Designing a nanobody against an Edaphobacter STAS domain-containing protein

The target is a STAS domain-containing protein from Edaphobacter: MSFRIERLVSEENAIVFIVCGRLDSECLNTLKELIEAEDAKIVLDLSEVTLAGREAATSLAGGDFKGIELRNCPAFLRGWIDTEQERITP

The starting nanobody, numbered sequentially rather than by an antibody scheme: EVQLQASGGGLVQPGGSLRLSCAASGILSRFNSNSWYRQAPGKQREVVATITNDDSTIYQDSVEGRFTISRDMAKNTVYLQMNSLKPEDTAVYFCNAERIFRSGVQYWGQGTQVTVSS

Computed backbone of the complex, before any changes:
Amino acid sequence: MSFRIERLVSEENAIVFIVCGRLDSECLNTLKELIEAEDAKIVLDLSEVTLAGREAATSLAGGDFKGIELRNCPAFLRGWIDTEQERITP
Amino acid sequence: EVQLQASGGGLVQPGGSLRLSCAASGILSRFNSNSWYRQAPGKQREVVATITNDDSTIYQDSVEGRFTISRDMAKNTVYLQMNSLKPEDTAVYFCNAERIFRSGVQYWGQGTQVTVSS
Repeated sequence: MSFRIERLVSEENAIVFIVCGRLDSECLNTLKELIEAEDAKIVLDLSEVTLAGREAATSLAGGDFKGIELRNCPAFLRGWIDTEQERITP
Repeated sequence: EVQLQASGGGLVQPGGSLRLSCAASGILSRFNSNSWYRQAPGKQREVVATITNDDSTIYQDSVEGRFTISRDMAKNTVYLQMNSLKPEDTAVYFCNAERIFRSGVQYWGQGTQVTVSS
């Protein structure tokens, strides 16, 4: 598999998903399902991501991930997420 | 420690072309991504194009179809081929390399001025 997702419960009782490997469309779809199944604050930890493209930025900027904290987000990906958010929220 | 040296800017007429180069002092395959940013007078720096380790590319909508980011691994150089240039492309262009596995380290080149004017 191109990715692995680990689930932790933080001291603040937030659910932390640690994403390892490629943040591709399969990974993003899996995250959406995992997030939907949780009834708590969600944090995505991207410290172990090795590769991400335009589709990751587009998805992370979208409503499915709205209100989700992105921790350790690569700078280039943050830049593209910001660009996409400007486009969809004029 | 990696150093990036950007070059290839200049004055060009609308419709013209320029090729920006960003020479790295280290091996390019050790970065997760390479990007070109630009900053126009009075505006914030914005990402224009990114190339990732798998050679996937990302372009800002305003430049897609006109700009091409590429890498020459033998020369450890990142390029931005800019065609069909418009006055709106006038900016200082910066190259960037990022490694995300450890501390999330970025390296920046000095800017190179691109001016598109008749």

All structures and binding outcomes here are computed predictions, not laboratory measurements.

1. The binder's Thr50, in CDR2, rests against target Phe76 and Trp80 and hydrogen-bonds to the latter. Is Thr50Ile an upgrade or a downgrade for binding? Result: A predicted downgrade, so the starting design remains the baseline. The mutant has no reliable placement on the target. Isoleucine is bulkier and lacks a hydroxyl, so it probably sacrifices both fit and the hydrogen bond.

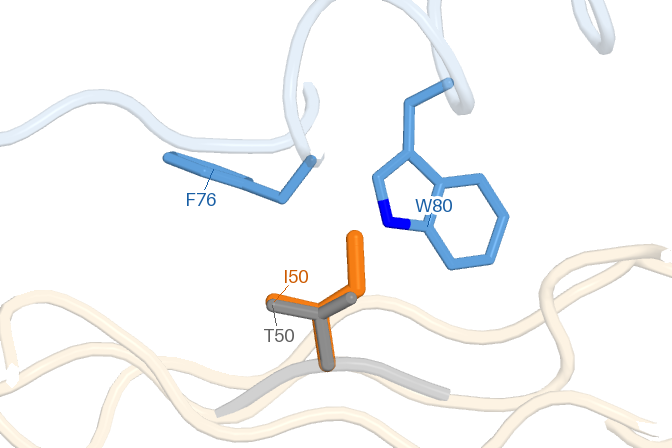
Thr50Ile beside target Phe76 and Trp80, with the old side chain gray, the new one orange and target residues blue. These views use one predicted model apiece and draw its polar contacts as dashes; some don't hold up in repeat predictions, and the text doesn't count them.

2. Ile58, also in CDR2, touches target Gly53, Arg54 and Trp80. Is there any binding benefit from Ile58Val? Result: None; it is a predicted liability, and we keep isoleucine. The mutant's position is uncertain, but valine, one carbon smaller, may fill this space less well.

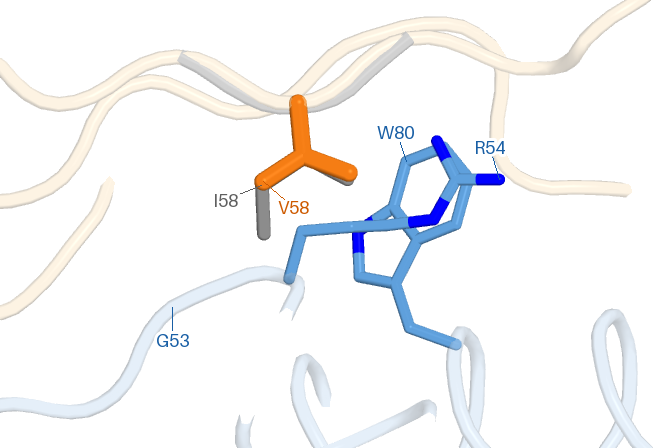
Ile58Val with target Gly53, Arg54 and Trp80.

3. In CDR3, Phe101 lies against the target's Thr50. How does Phe101Arg stack up against the baseline? Result: Roughly level in predicted binding, so the baseline stays. Arginine only grazes target Ser47 and Thr50, and binder Ile100 loses contact with that threonine. The phenyl ring apparently contributes little here.

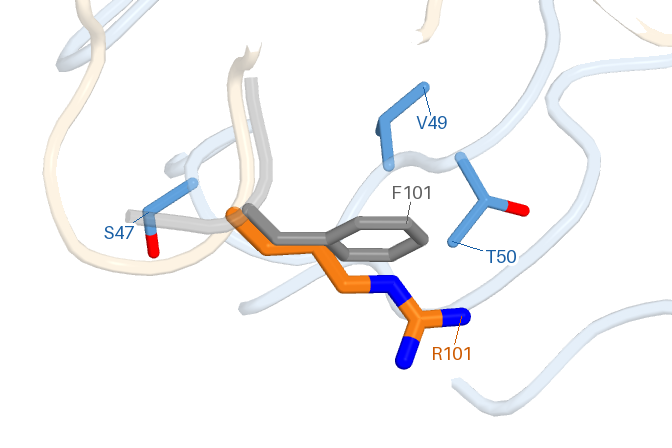
Phe101Arg with target Ser47, Val49 and Thr50.

4. Gln106 in CDR3 contacts target Ala75. What does Gln106Lys do to binding? Result: Predicted binding weakens, and the change is dropped. No dependable bound structure emerges. A positive charge may be unwelcome beside the small, nonpolar alanine.

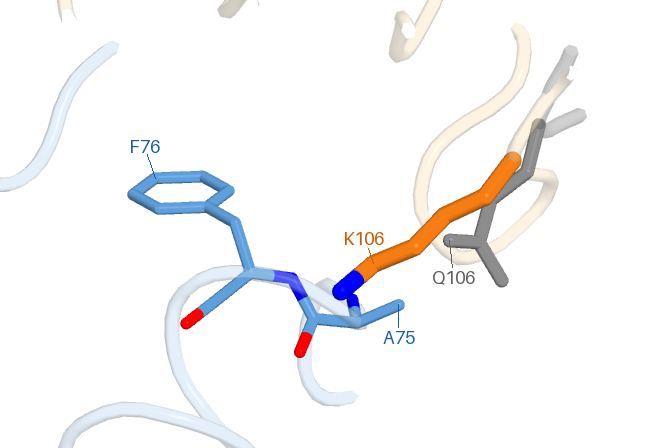
Gln106Lys with target Ala75 and Phe76.

5. In CDR1, Asn32 hydrogen-bonds to the backbone of target Thr50, while Asn34 has no consistent target contact. Is Asn32Arg with Asn34Met an upgrade or a downgrade? Result: A computed downgrade, so neither is kept. The mutant's contacts are uncertain, and we cannot tell which change is responsible.

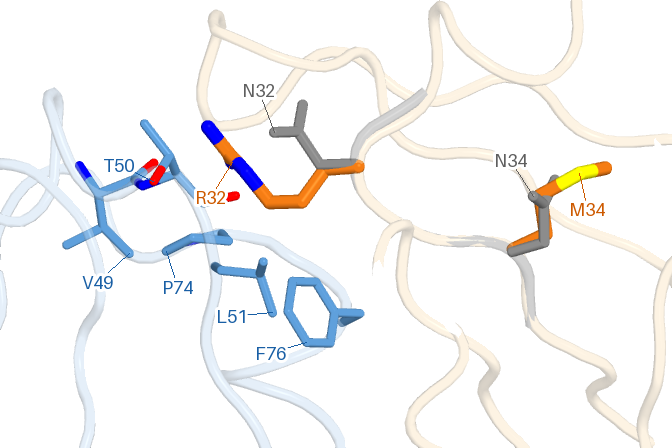
Asn32Arg and Asn34Met with target Val49, Thr50, Leu51, Pro74 and Phe76.

6. Asp54 in CDR2 sits against target Leu51. Does Asp54Glu bring any binding benefit? Result: No, it is a modelled liability, and aspartate stays. The mutant cannot be placed with confidence. Since the charge is unchanged, the extra length is the likely problem.

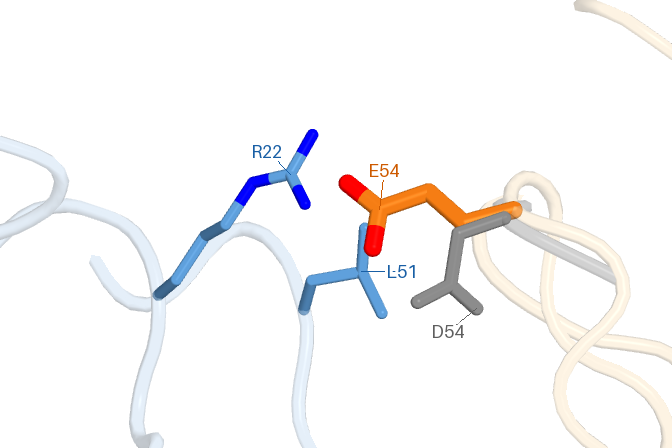
Asp54Glu with target Arg22 and Leu51.

7. Return to binder Phe101, resting on target Thr50. How does Phe101Tyr compare with the baseline? Result: Far ahead in predicted binding, and it becomes the baseline. Tyrosine still touches target Thr50 and now also meets and hydrogen-bonds to target Glu48, although binder Asn32 loses its hydrogen bond. The hydroxyl probably reaches a partner that neither phenylalanine nor arginine engages from this position.

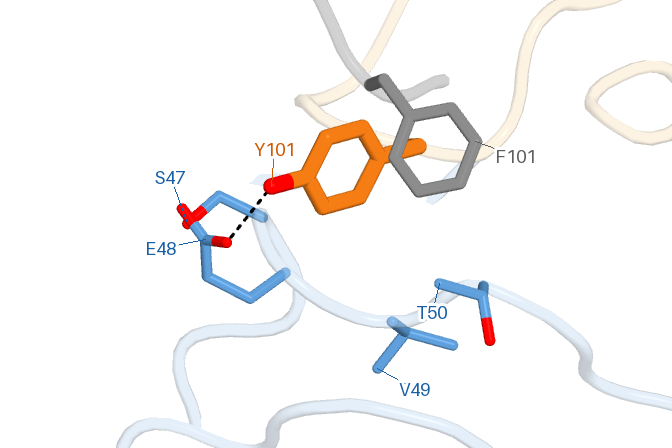
Phe101Tyr with target Ser47, Glu48, Val49 and Thr50.

8. Ser35 in CDR1 brushes target Phe76. Glu98 in CDR3 touches target Pro74 and Ala75 and hydrogen-bonds to the backbone of Ala75 and Phe76. What follows from Ser35Glu plus Glu98Tyr? Result: Predicted binding becomes much weaker, and both are discarded. No trustworthy arrangement emerges. Losing glutamate's hold on the backbone is a plausible cause, but the new charge at position 35 could also matter.

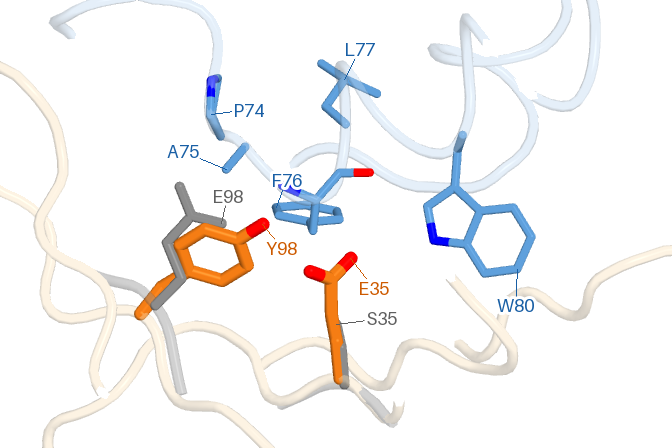
Ser35Glu and Glu98Tyr with target Pro74, Ala75, Phe76, Leu77 and Trp80.

9. Ile100 in CDR3 now nestles against target Val49, Thr50 and Phe76. Is Ile100Ser an upgrade or a downgrade? Result: A large predicted downgrade, so the baseline holds. The mutant finds no convincing position. Serine removes nonpolar bulk, and in this particular sequence nothing seems to compensate.

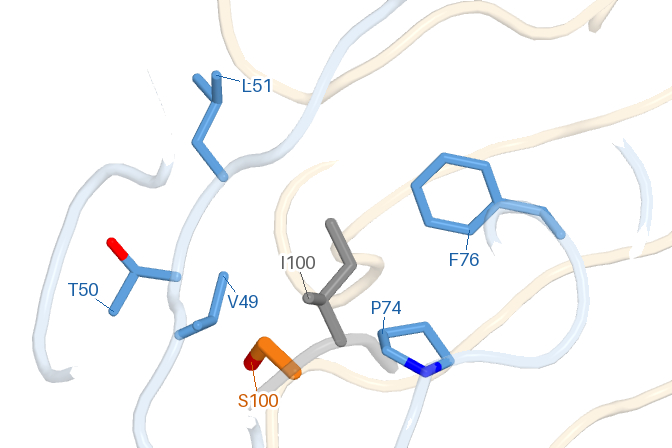
Ile100Ser with target Val49, Thr50, Leu51, Pro74 and Phe76.

10. Arg102 in CDR3 lies against target Glu48, forming a salt bridge, and shares a backbone-to-backbone hydrogen bond with target Ser47. Any binding benefit from Arg102Tyr? Result: None; it is a severe predicted liability, and arginine stays. The new contacts are uncertain, but neutral tyrosine cannot form the salt bridge, which probably explains the loss.

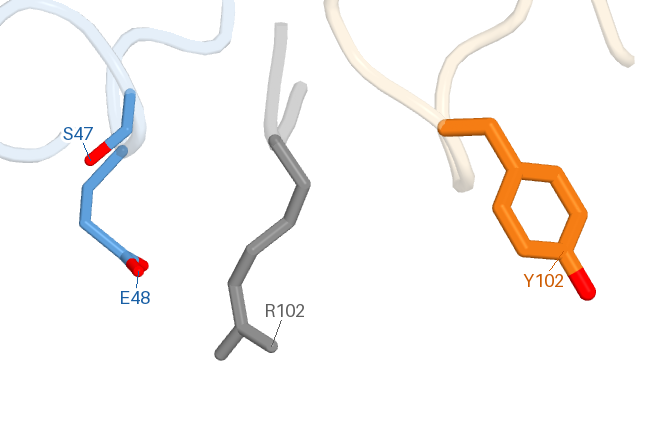
Arg102Tyr with target Ser47 and Glu48.

11. Neither Asn34 in CDR1 nor Thr57 in CDR2 touches the target consistently. How does Asn34Leu with Thr57Tyr stack up? Result: Ahead in predicted binding, and both enter the baseline. Leu34 still makes no steady contact, and Tyr57 only skims target Arg54. Binder Ser56 gains a hydrogen bond to that arginine's backbone, and binder Thr52 replaces Ile58 against target Gly53. The benefit may come indirectly, through a shift in CDR2, and neither change can be credited alone.

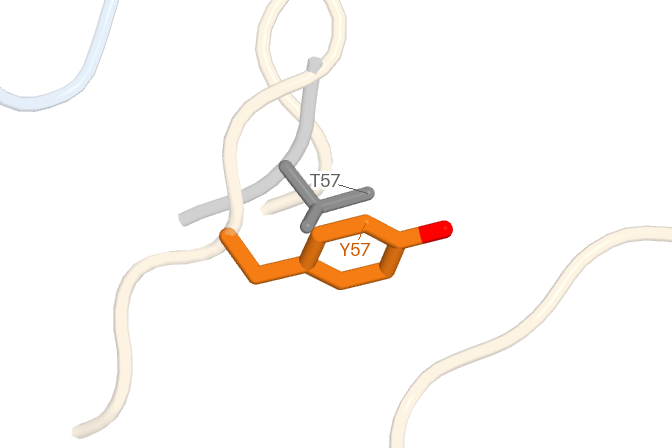
Thr57Tyr, with no target residue near enough to be drawn.

12. In this baseline, binder Ile100 contacts target Val49, Thr50, Pro74 and Phe76. What consequence does Ile100Ser have here? Result: Predicted binding becomes much stronger, and this mutant is the new baseline. Ser100 has no steady target contact. Binder Tyr101 leaves target Glu48 and Thr50 for Leu51, Ala52, Pro74 and Phe76, hydrogen-bonding to the Ala52 backbone. In the framework, Gln44 meets target Glu86, Glu46 touches target Thr83, and the Val47 backbone hydrogen-bonds to that threonine, while Asp61 loses its salt bridge to target Arg87. The small serine probably lets tyrosine occupy space that isoleucine vacates. Mutant 9 differs only in lacking Leu34 and Tyr57, so the benefit appears to depend on one or both.

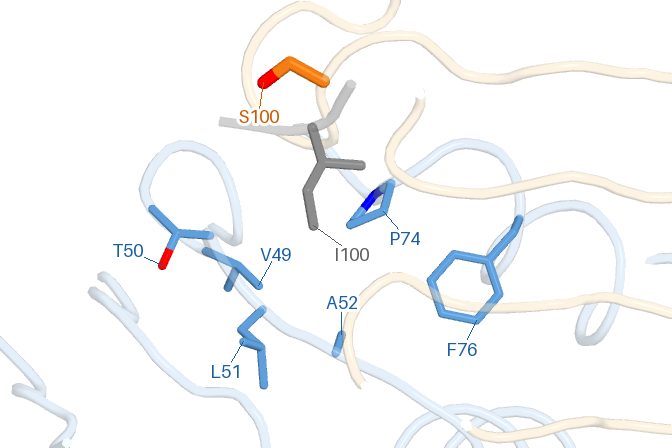
Ile100Ser with target Val49, Thr50, Leu51, Ala52, Pro74 and Phe76.

13. Binder Tyr101 now covers target Leu51, Ala52, Pro74 and Phe76 and bonds to the Ala52 backbone. Is Tyr101Met an upgrade or a downgrade? Result: A steep predicted downgrade, so tyrosine stays. Methionine touches the same target residues plus Val49 and Thr50, but makes no hydrogen bond, and binder Arg102 loses its packing against target Glu48 and Thr50. Wider contact apparently cannot replace a rigid ring with an anchoring hydroxyl.

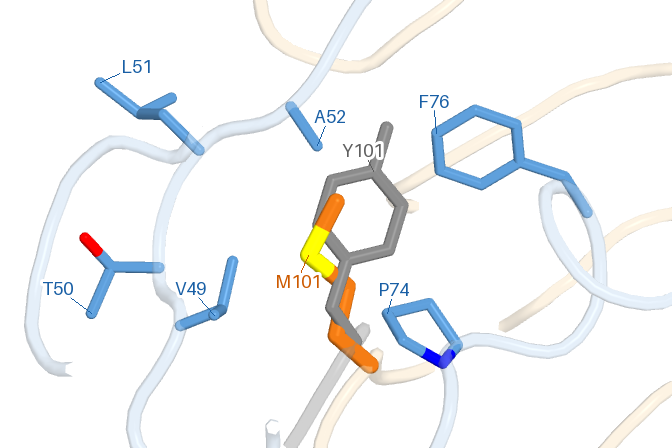
Tyr101Met with target Val49, Thr50, Leu51, Ala52, Pro74 and Phe76.

14. Binder Glu98 touches target Pro74 and Ala75 and bonds to the Ala75 and Phe76 backbone. Binder Arg102 touches target Thr50 and Glu48, salt-bridging to the latter. Any benefit from Glu98Gln with Arg102Ser? Result: None; the pair is a major predicted liability and is dropped. The bound arrangement is uncertain. Serine cannot keep the salt bridge, and glutamine probably accepts backbone hydrogen bonds less well, so either or both could be responsible.

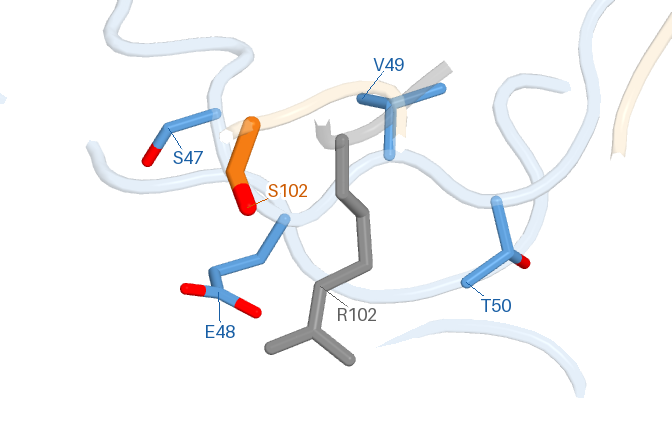
Arg102Ser with target Ser47, Glu48, Val49 and Thr50.

15. Binder Thr50 still meets target Phe76 and Trp80, hydrogen-bonding to the tryptophan. Where does Thr50Met stand against the baseline? Result: Far behind in predicted binding, so threonine stays. No reliable placement emerges. Like isoleucine, methionine adds bulk and removes the hydroxyl, suggesting that this site needs a small hydrogen-bonding residue despite its aromatic surroundings.

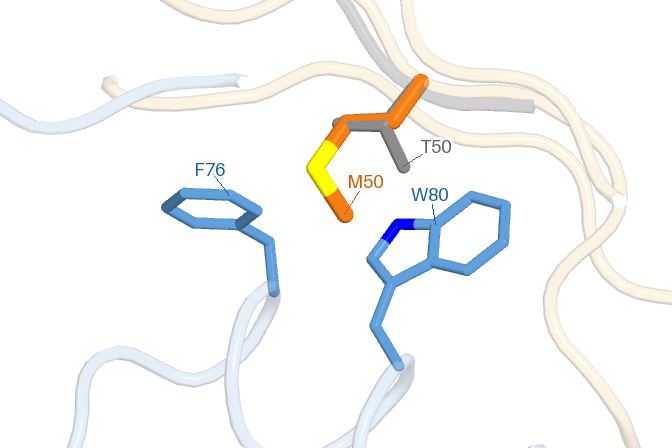
Thr50Met with target Phe76 and Trp80.

16. Tyr59 in CDR2 makes only glancing contact with target Trp80. What does Tyr59Asp do to binding? Result: Computed binding becomes much weaker, and the baseline stands. The mutant's position is unresolved, and so light a contact does not explain the loss. The ring may support the nanobody's own structure.

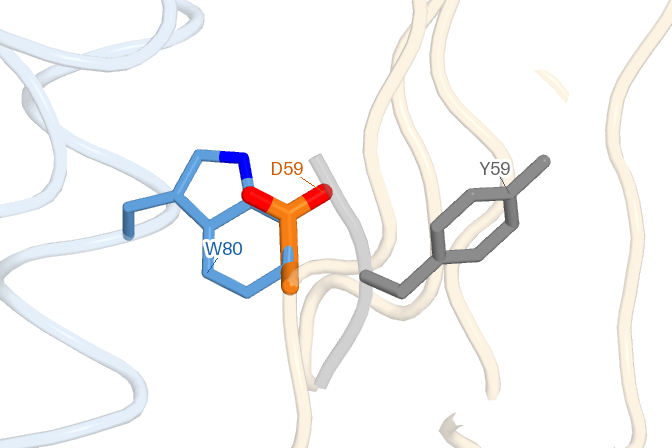
Tyr59Asp with target Trp80.

The best design is mutant 12, which carries Asn34Leu, Thr57Tyr, Ile100Ser and Phe101Tyr and is predicted to bind far better than the start: EVQLQASGGGLVQPGGSLRLSCAASGILSRFNSLSWYRQAPGKQREVVATITNDDSYIYQDSVEGRFTISRDMAKNTVYLQMNSLKPEDTAVYFCNAERSYRSGVQYWGQGTQVTVSS

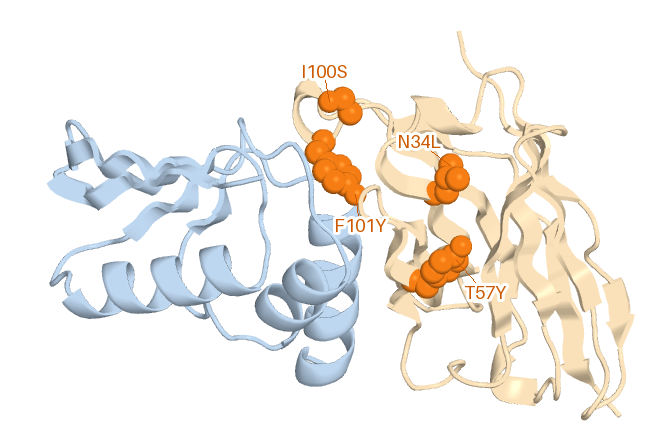
The whole final complex, with the target pale blue, the binder pale orange and side chains that differ from the start as orange spheres.

What does this target want from a binder? Around target Phe76 and Trp80, the predictions favor a small hydrogen-bonding threonine at binder position 50 and a full-sized isoleucine at 58. Beside target Leu51, they favor the short Asp54. In CDR3, they favor Tyr101 for packing and hydrogen bonding, and a positive Arg102 opposite target Glu48. Binder Glu98 also appears important for holding the target backbone, although it is never changed alone. A small serine at 100 is favored only in the design that also carries Leu34 and Tyr57, so a rejected change can deserve another try once the sequence around it differs.

The predictions argue against larger nonpolar residues at binder position 50, lengthening Asp54, shortening Ile58, lysine at 106, aspartate at 59, and giving up the polar contacts of CDR3.